A binder for this site on the thioredoxin family protein of Sutterella seckii has to reconcile several kinds of chemistry. Loops offer backbone groups that need hydrogen-bond partners once water is displaced, while a tryptophan, a cysteine and aliphatic side chains lie among polar and acidic residues. All structures and binding changes described here come from computational prediction, not from laboratory measurement.

Target sequence: MRSRGRSTTRRSRRFPLRSVRQDPARSGGIPEKIMSDSPAILALTRRIASGAPVFLFFSGSWCDACRAMKPLFLEAARTHAGEAEFAVADIEEASYLAADCGVSSLPAIVFFRDGDDMDMLAGRFSRGELEAFISRMLP

Starting binder sequence: PPDGVIVPIELFDRYLEERNGALFIHMRPEYDDENGTARVTFGFLVKSEEERDRYMQEFLEEIDRIAA

Structure prediction before any mutation:
Amino acid sequence: MRSRGRSTTRRSRRFPLRSVRQDPARSGGIPEKIMSDSPAILALTRRIASGAPVFLFFSGSWCDACRAMKPLFLEAARTHAGEAEFAVADIEEASYLAADCGVSSLPAIVFFRDGDDMDMLAGRFSRGELEAFISRMLP
Amino acid sequence: PPDGVIVPIELFDRYLEERNGALFIHMRPEYDDENGTARVTFGFLVKSEEERDRYMQEFLEEIDRIAA
Repeated sequence: MRSRGRSTTRRSRRFPLRSVRQDPARSGGIPEKIMSDSPAILALTRRIASGAPVFLFFSGSWCDACRAMKPLFLEAARTHAGEAEFAVADIEEASYLAADCGVSSLPAIVFFRDGDDMDMLAGRFSRGELEAFISRMLP
Repeated sequence: PPDGVIVPIELFDRYLEERNGALFIHMRPEYDDENGTARVTFGFLVKSEEERDRYMQEFLEEIDRIAA
């Protein structure tokens, strides 16, 4: 009897994120929570589902660590151009995708390959830590 | 406010520092530099008022510990 699979088994194609809630947001200009991921995030989700390798940086405008770490992420995106797609997502625009990936804190970088979330780097990181994460994820 | 708390920025900074700067996604801080406080709400991506209140209580317990 094999120990229960806690490994990252390559599961069958993960299908779409939690369905967009249809919510009567009938407020007349009152700010409201995002009820669905934005069109840009949905397009990114389709690329992820197709198997493209993607590093996704989840951020929030109120998050100081996110603001501090974003330049390092963008620098890595330039260094590794062509090896994977690097994208930034505002957590309020990508809340359903974040939930599907198990993102519980910000900032977080999730790597996707073959339609599955493979691993995550969370909190503050050094340039070296980011490069090590990327090197581990890319063959 | 019923979905948030106000804490000194110094204590909130130490809270985040212990977590390597990581901020739970259910928390939304709003800083008031003039008063030296942060208002932290706990409503984002929360399933119920009970869950929000639990997150808030857990946060306050940590702030109390740090305030020693």

In the 68-residue starting binder, loop residues N20, L23, I25 and M27 form hydrogen bonds with target R124, L106, S104 and W62, respectively. Binder R28 and P29 rest against target W62, and R28 also pairs with target E92. Binder F44 lies on target I91 and E92, and binder L45 on target S95.

Each candidate is built from and compared with the template, the best design so far. Swaps are always in the binder, and target residues are labelled as such.

## Candidate 1

After A22S/L23S, the binder is predicted to bind far more loosely. In the template, loop residue A22 grazes target S105, L106 and G123, and L23 shares a backbone hydrogen bond with target L106. The variant cannot be placed reliably on the target. Serine can make the same backbone bond, so the loss of nonpolar side chains is a plausible cause, although the swaps cannot be separated.

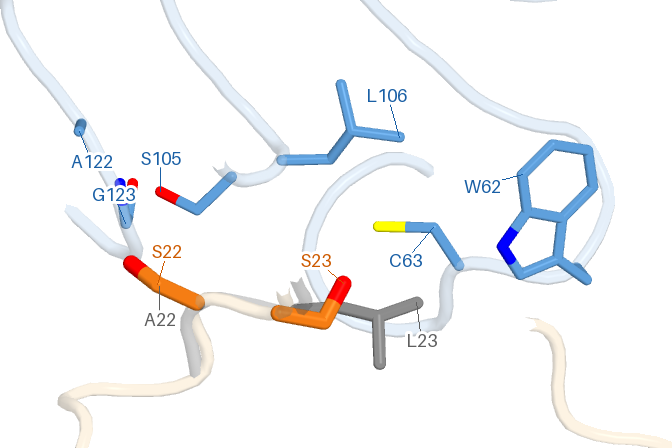
A22S/L23S near target C63, S105, L106 and G123, with old side chains in gray, new ones in orange and target residues in blue, as in all close-ups. Here and below, any dashes link polar atoms that lie close in one sampled model; a bond that most other predictions lack is treated as absent in the text.

## Candidate 2

Set against the template, the L23W/P29F variant shows far inferior predicted binding. No dependable binding mode emerges. Both swaps introduce large aromatic rings, one at the link to target L106 and one in the second strand, where P29 meets target W62. Either may crowd the interface, and phenylalanine also lacks proline's backbone restraint.

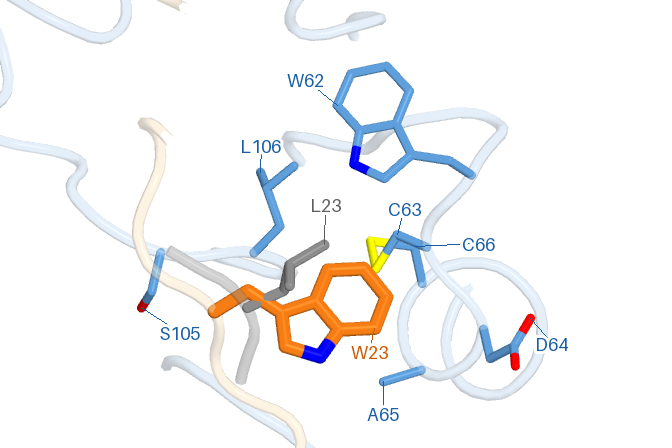
L23W near target W62, C63 and L106.

## Candidate 3

I9V/E34A gives what is predicted to be a better binder than the template. Position 9, in the first helix, loses a methyl group, and position 34, in a loop, loses a negative charge. Neither steadily touches the target before or after, so their contacts do not explain the gain. The binder shifts its position, and L23 now lies against target C63. This candidate becomes the template.

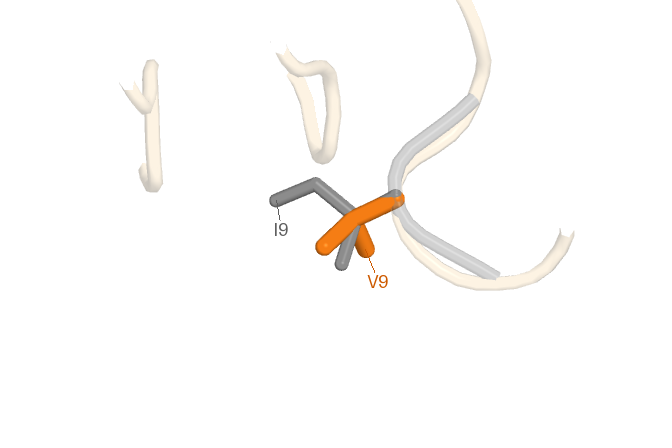
I9V, with no target residue close enough to be drawn.

## Candidate 4

If L23G/A67R is applied, binding is expected to fall sharply. The prediction no longer settles on a bound arrangement. Glycine removes the side chain that covers target C63 and makes the backbone bonded to target L106 more flexible. A67, in the second helix, has no lasting target contact, which makes L23G the more likely cause.

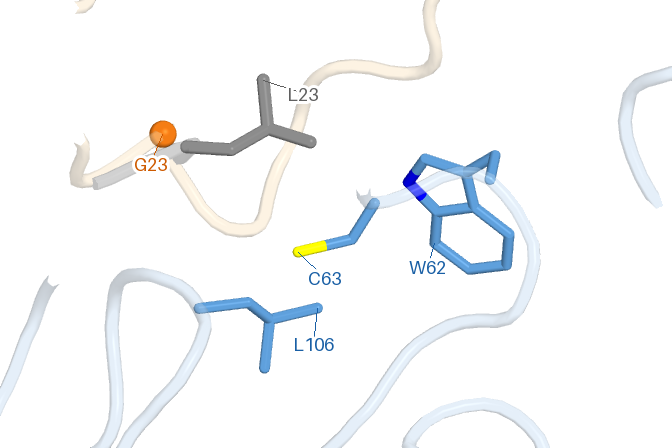
L23G near target W62, C63 and L106.

## Candidate 5

After E10L/R28A, the binder is expected to bind much more weakly, and its placement becomes uncertain. In the template, second-strand residue R28 lays its long side chain against target W62 and forms a salt bridge with target E92. Alanine has neither the reach nor the charge for this. E10, in the first helix, has no steady target contact, but its replacement may also contribute.

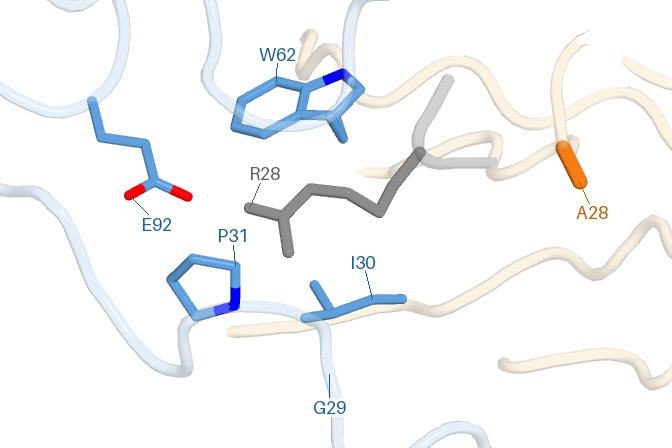
R28A near target I30, W62 and E92.

## Candidate 6

The R28I/R39Y variant is predicted to be far inferior to the template. The complex cannot be modelled with confidence. Isoleucine offers nonpolar surface that could meet target W62, but no charge for target E92, which suggests that hydrophobic bulk cannot stand in for R28. R39, in the third strand, has no regular target partner, and the effect of changing it is not isolated.

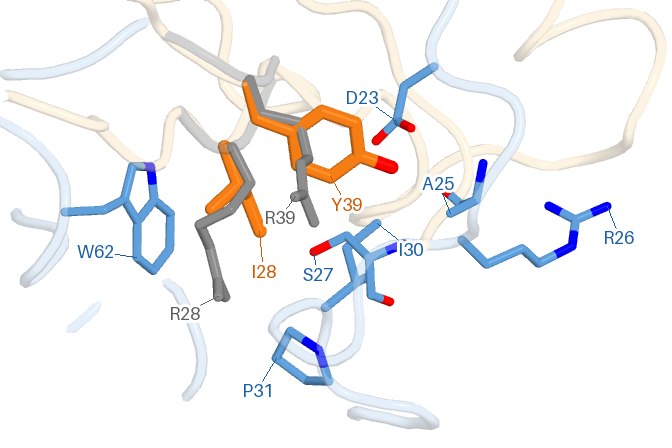
R28I/R39Y near target R26, I30 and W62.

## Candidate 7

E10H/L11E makes a far poorer predicted binder than the template, with no trustworthy placement on the target. Neither first-helix residue steadily touches the target in the template, so the contacts offer no explanation. Replacing leucine with a charged residue could disturb the binder's own fold, but that is conjecture.

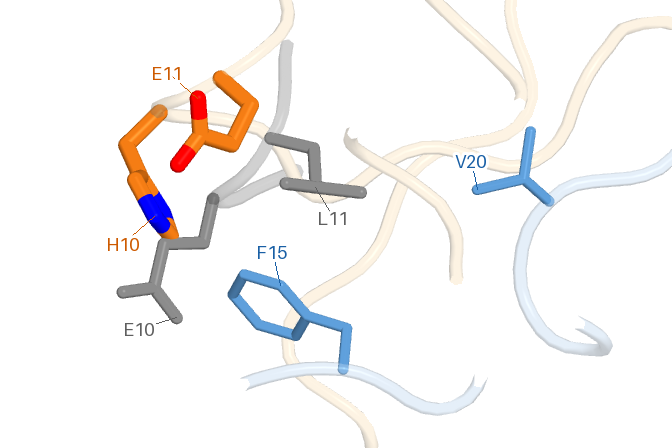
E10H/L11E near target F15 and V20.

## Candidate 8

With E10W/A67V applied, predicted binding drops steeply, and the bound position is again unresolved. Neither helical position has a persistent target contact to lose. Leucine, histidine and tryptophan at position 10 all accompany large losses, each with a different second swap, which hints at an indirect role for the glutamate.

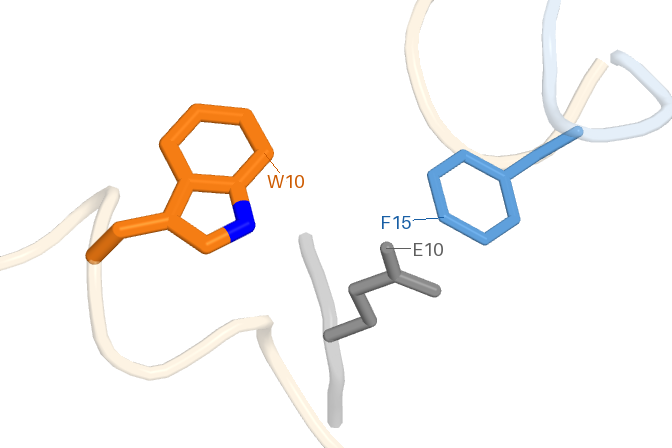
E10W near target F15.

## Candidate 9

After F24P/I25L, the binder is predicted to bind far more tightly. Loop position 24 only brushes target S104 and S105, whether as phenylalanine or proline. Position 25 keeps its backbone hydrogen bond to target S104 and its packing against target S104 and L106, but leucine trades target S105 for the nonpolar target I91. The binder shifts, bringing F44 onto target W62 and V46 onto target I30.

Proline may hold the loop in a shape suited to backbone pairing, while leucine, which branches farther from the backbone than isoleucine, may fit the hydrophobic surface better. Neither swap can be credited alone, and both pass into the new template.

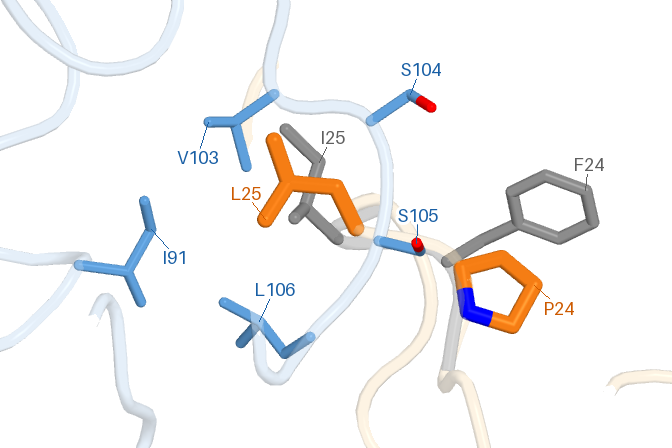
F24P/I25L near target I91, S104, S105 and L106.

## Candidate 10

Compared with the template, L23R/M56L has far inferior predicted binding and yields no credible complex. Arginine puts a long, charged side chain where leucine lies against target C63, and partly burying that charge is probably costly. M56L is a conservative swap in the second helix, at a position without sustained target contact.

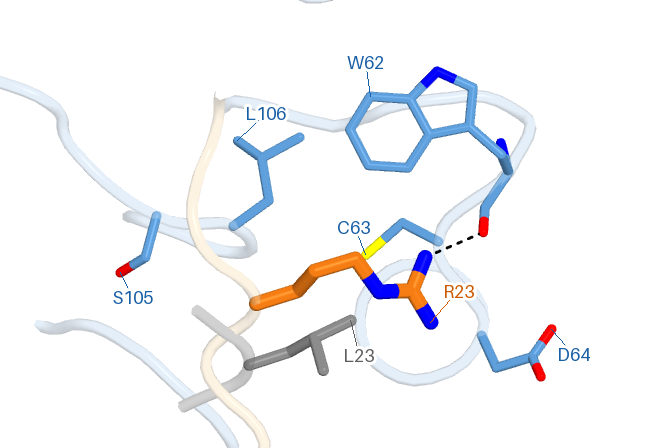
L23R near target W62, C63 and L106.

## Candidate 11

L45H/M56V is expected to give a poorer binder than the template. Histidine at loop position 45 still rests on target S95, and position 56 remains out of steady contact. The binder moves, however: L25 gains target V103 and S105, while M27 loses its hydrogen bond to target W62 and V46 leaves target I30. The more polar histidine may seat this loop differently, or valine, a weak helix former, may unsettle the second helix.

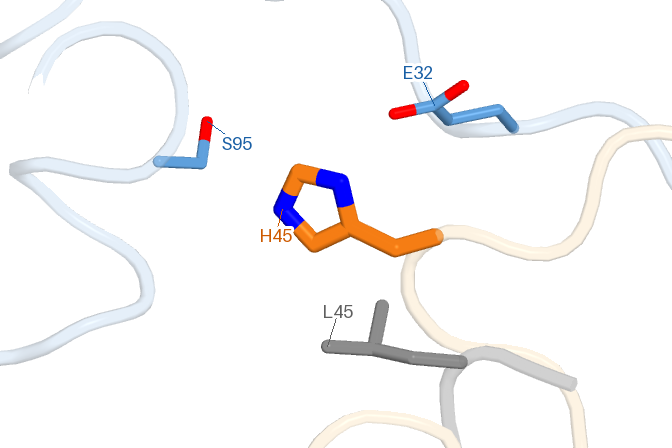
L45H near target E32 and S95.

## Candidate 12

If N20Q/A67V is applied, binding is expected to stay about level. The binder shifts, and the longer glutamine keeps the backbone-to-backbone bond with target R124 but loses asparagine's additional bond to that backbone. V67 picks up target L17. These changes may offset each other or may both matter little. The template stays, and the tolerance of A67V here adds to the suspicion on E10W in candidate 8.

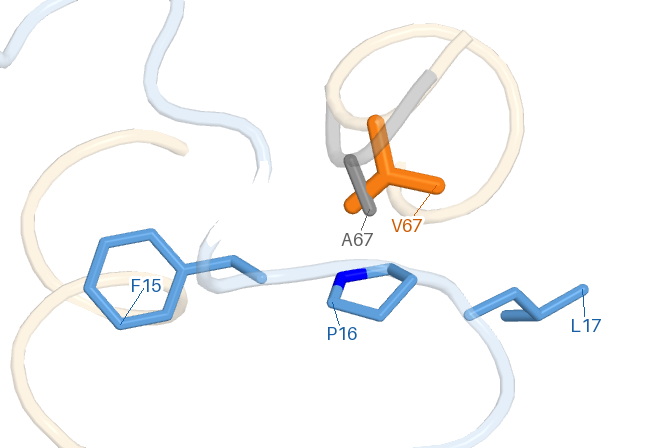
A67V near target F15, P16 and L17.

## Candidate 13

After L23I/A68L, the binder is predicted to bind more loosely. I23 keeps target C63 and the backbone bond to target L106, and also nestles against that leucine. L25 gains target V103, and the terminal L68 skims target R14. Yet M27 loses its hydrogen bond to target W62, and F44 leaves the same residue. Branching next to the backbone at position 23 may displace the binder from the tryptophan, at a cost the new contacts do not repay.

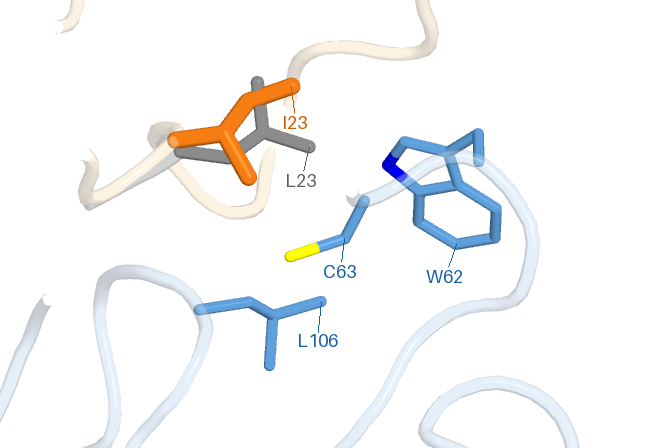
L23I near target W62, C63 and L106.

## Candidate 14

The P2V/D64W variant is practically indistinguishable from the template in predicted binding. Near the binder's N-terminus, V2 turns a glancing contact with target Q22 into a firmer one, and W64, in the second helix, reaches target L17. P1 and D3 form backbone bonds with target A25 and D23, and Y31 meets target R2. All these partners lie in the target's N-terminal stretch, where extra contact appears to add little. Neither swap is retained.

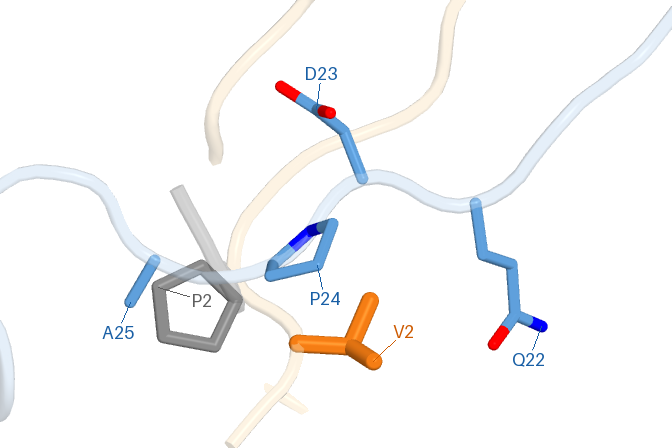
P2V near target Q22, D23, P24 and A25.

## Candidate 15

A22S/P29K produces what is modelled as a far poorer binder than the template. S22 touches target S105, L106 and G123 as lightly as alanine does. K29 gives up proline's contact with target W62 for a salt bridge with target D64, and the binder shifts. An exposed ion pair may be a poor substitute for a rigid ring against tryptophan, although A22S also occurs in candidate 1 and could share the blame.

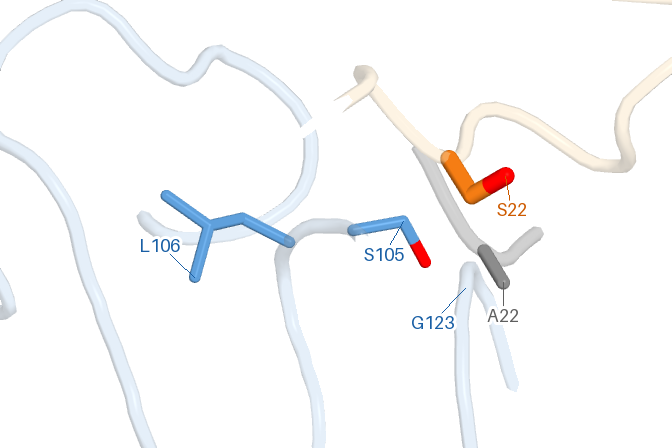
A22S near target S105, L106 and G123.

## Candidate 16

With L23I/I63V applied, binding is expected to go down. I23 retains target C63 and the backbone bond to target L106, and second-helix position 63 has no steady target contact in either form. The binder shifts, and M27 and F44 again lose their hold on target W62. Seeing the same losses as in candidate 13, with a different second swap, points to L23I.

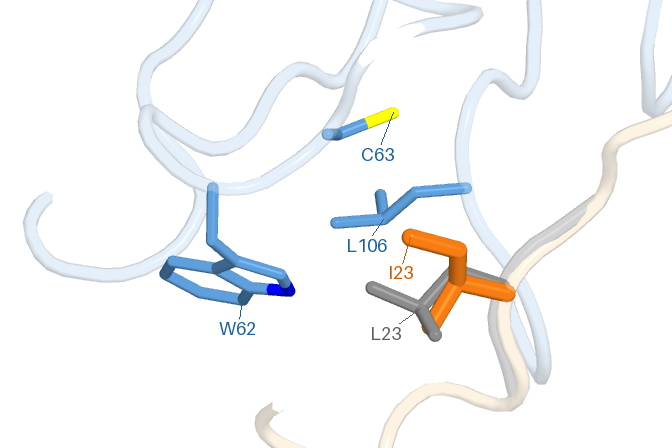
L23I near target W62, C63 and L106.

## Candidate 17

After R28H/R39Y, the binder is computed to bind far less tightly. H28 still lies against target W62 but, being shorter and mostly uncharged, forms no salt bridge with target E92. Y39 meets target R26, the binder moves, and V46 loses target I30. Together with the alanine and isoleucine variants, this suggests that position 28 needs arginine's charge and reach, though R39Y accompanies two of those losses.

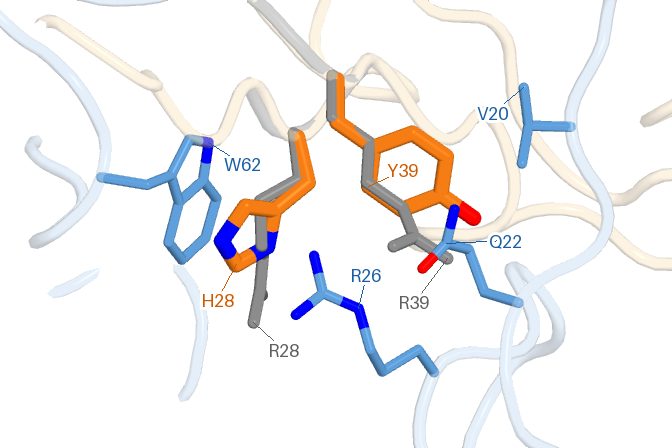
R28H/R39Y near target Q22, R26 and W62.

## Candidate 18

Against the template, the G4S/L23V variant shows inferior predicted binding. First-strand position 4 makes no steady target contact before or after. V23 keeps the backbone bond to target L106, but the shorter side chain no longer covers target C63. As the binder shifts, L25 gains target V103 and S105, while M27 and F44 lose target W62 and V46 loses target I30. Valine branches where isoleucine does and may displace the binder similarly.

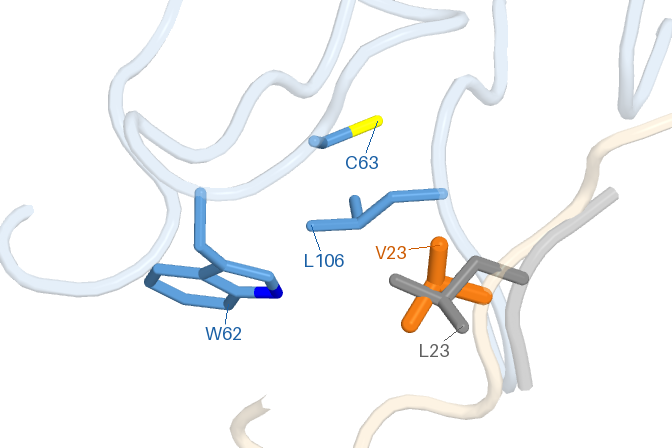
L23V near target W62, C63 and L106.

## Candidate 19

P29Q/S48D is predicted to yield a poorer binder than the template. Q29 forms a hydrogen bond to the backbone of target W62 in place of proline's packing. Loop position 48 loses its faint contact with target I30, and V46 also parts from that residue. Polar bonding may not replace the proline ring, and aspartate may be unwelcome beside an isoleucine.

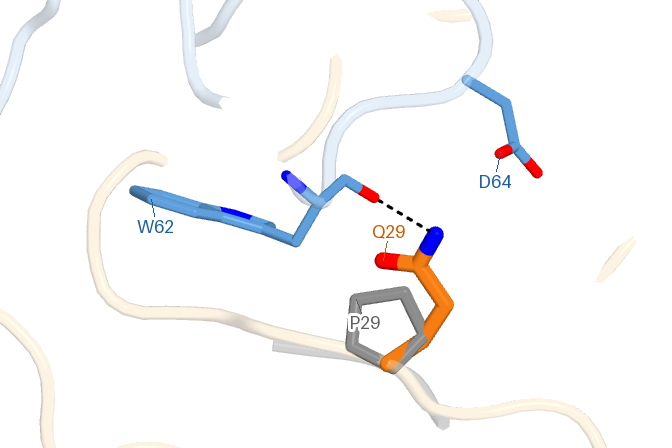
P29Q near target W62 and D64.

## The final design

The best design overall is candidate 9, which carries I9V/F24P/I25L/E34A. It is predicted to bind far better than the starting binder, and its interface is modelled with confidence.

Final binder sequence: PPDGVIVPVELFDRYLEERNGALPLHMRPEYDDANGTARVTFGFLVKSEEERDRYMQEFLEEIDRIAA

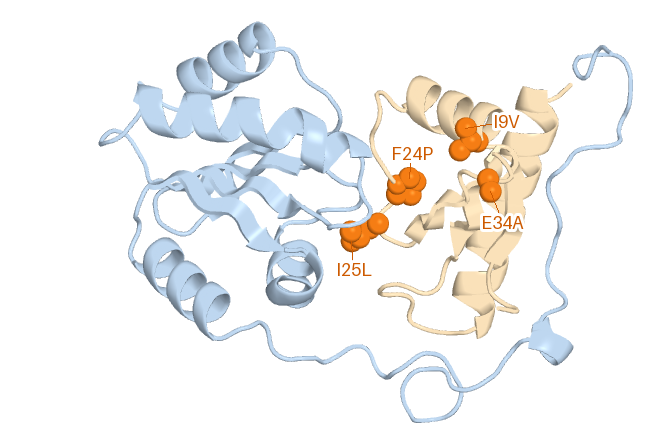
The whole final complex, with the target in pale blue, the binder in pale orange and the side chains that differ from the start as orange spheres.

## What the target asks of a binder

The predictions favor a loop that pairs its backbone with target R124, L106 and S104 through binder positions 20, 23 and 25. Position 20 accepts asparagine or, in the one pairing tried, glutamine. Position 23 does best with leucine against target C63: candidates with isoleucine or valine are plainly weaker in the models, and those with glycine, serine, tryptophan or arginine far weaker. Proline at 24 and leucine at 25 are favored as a pair, with the leucine reaching target I91 and L106.

Around target W62, the predictions favor the backbone hydrogen bond from M27, a compact proline at 29, the aromatic F44, and arginine at 28, which also pairs with target E92. L45 on target S95, with V46 and R52 on target I30, completes the interface. V9 and A34 help jointly for reasons the contacts do not reveal, and A22 and E10 are best left alone.

Because every swap is tested with a partner, these preferences remain inferences. They argue against removing the charge at 28, placing polar or bulky residues at 23 or 29, and trading contact with target W62 for gains elsewhere. Added contacts with the target's N-terminal stretch bring no predicted benefit.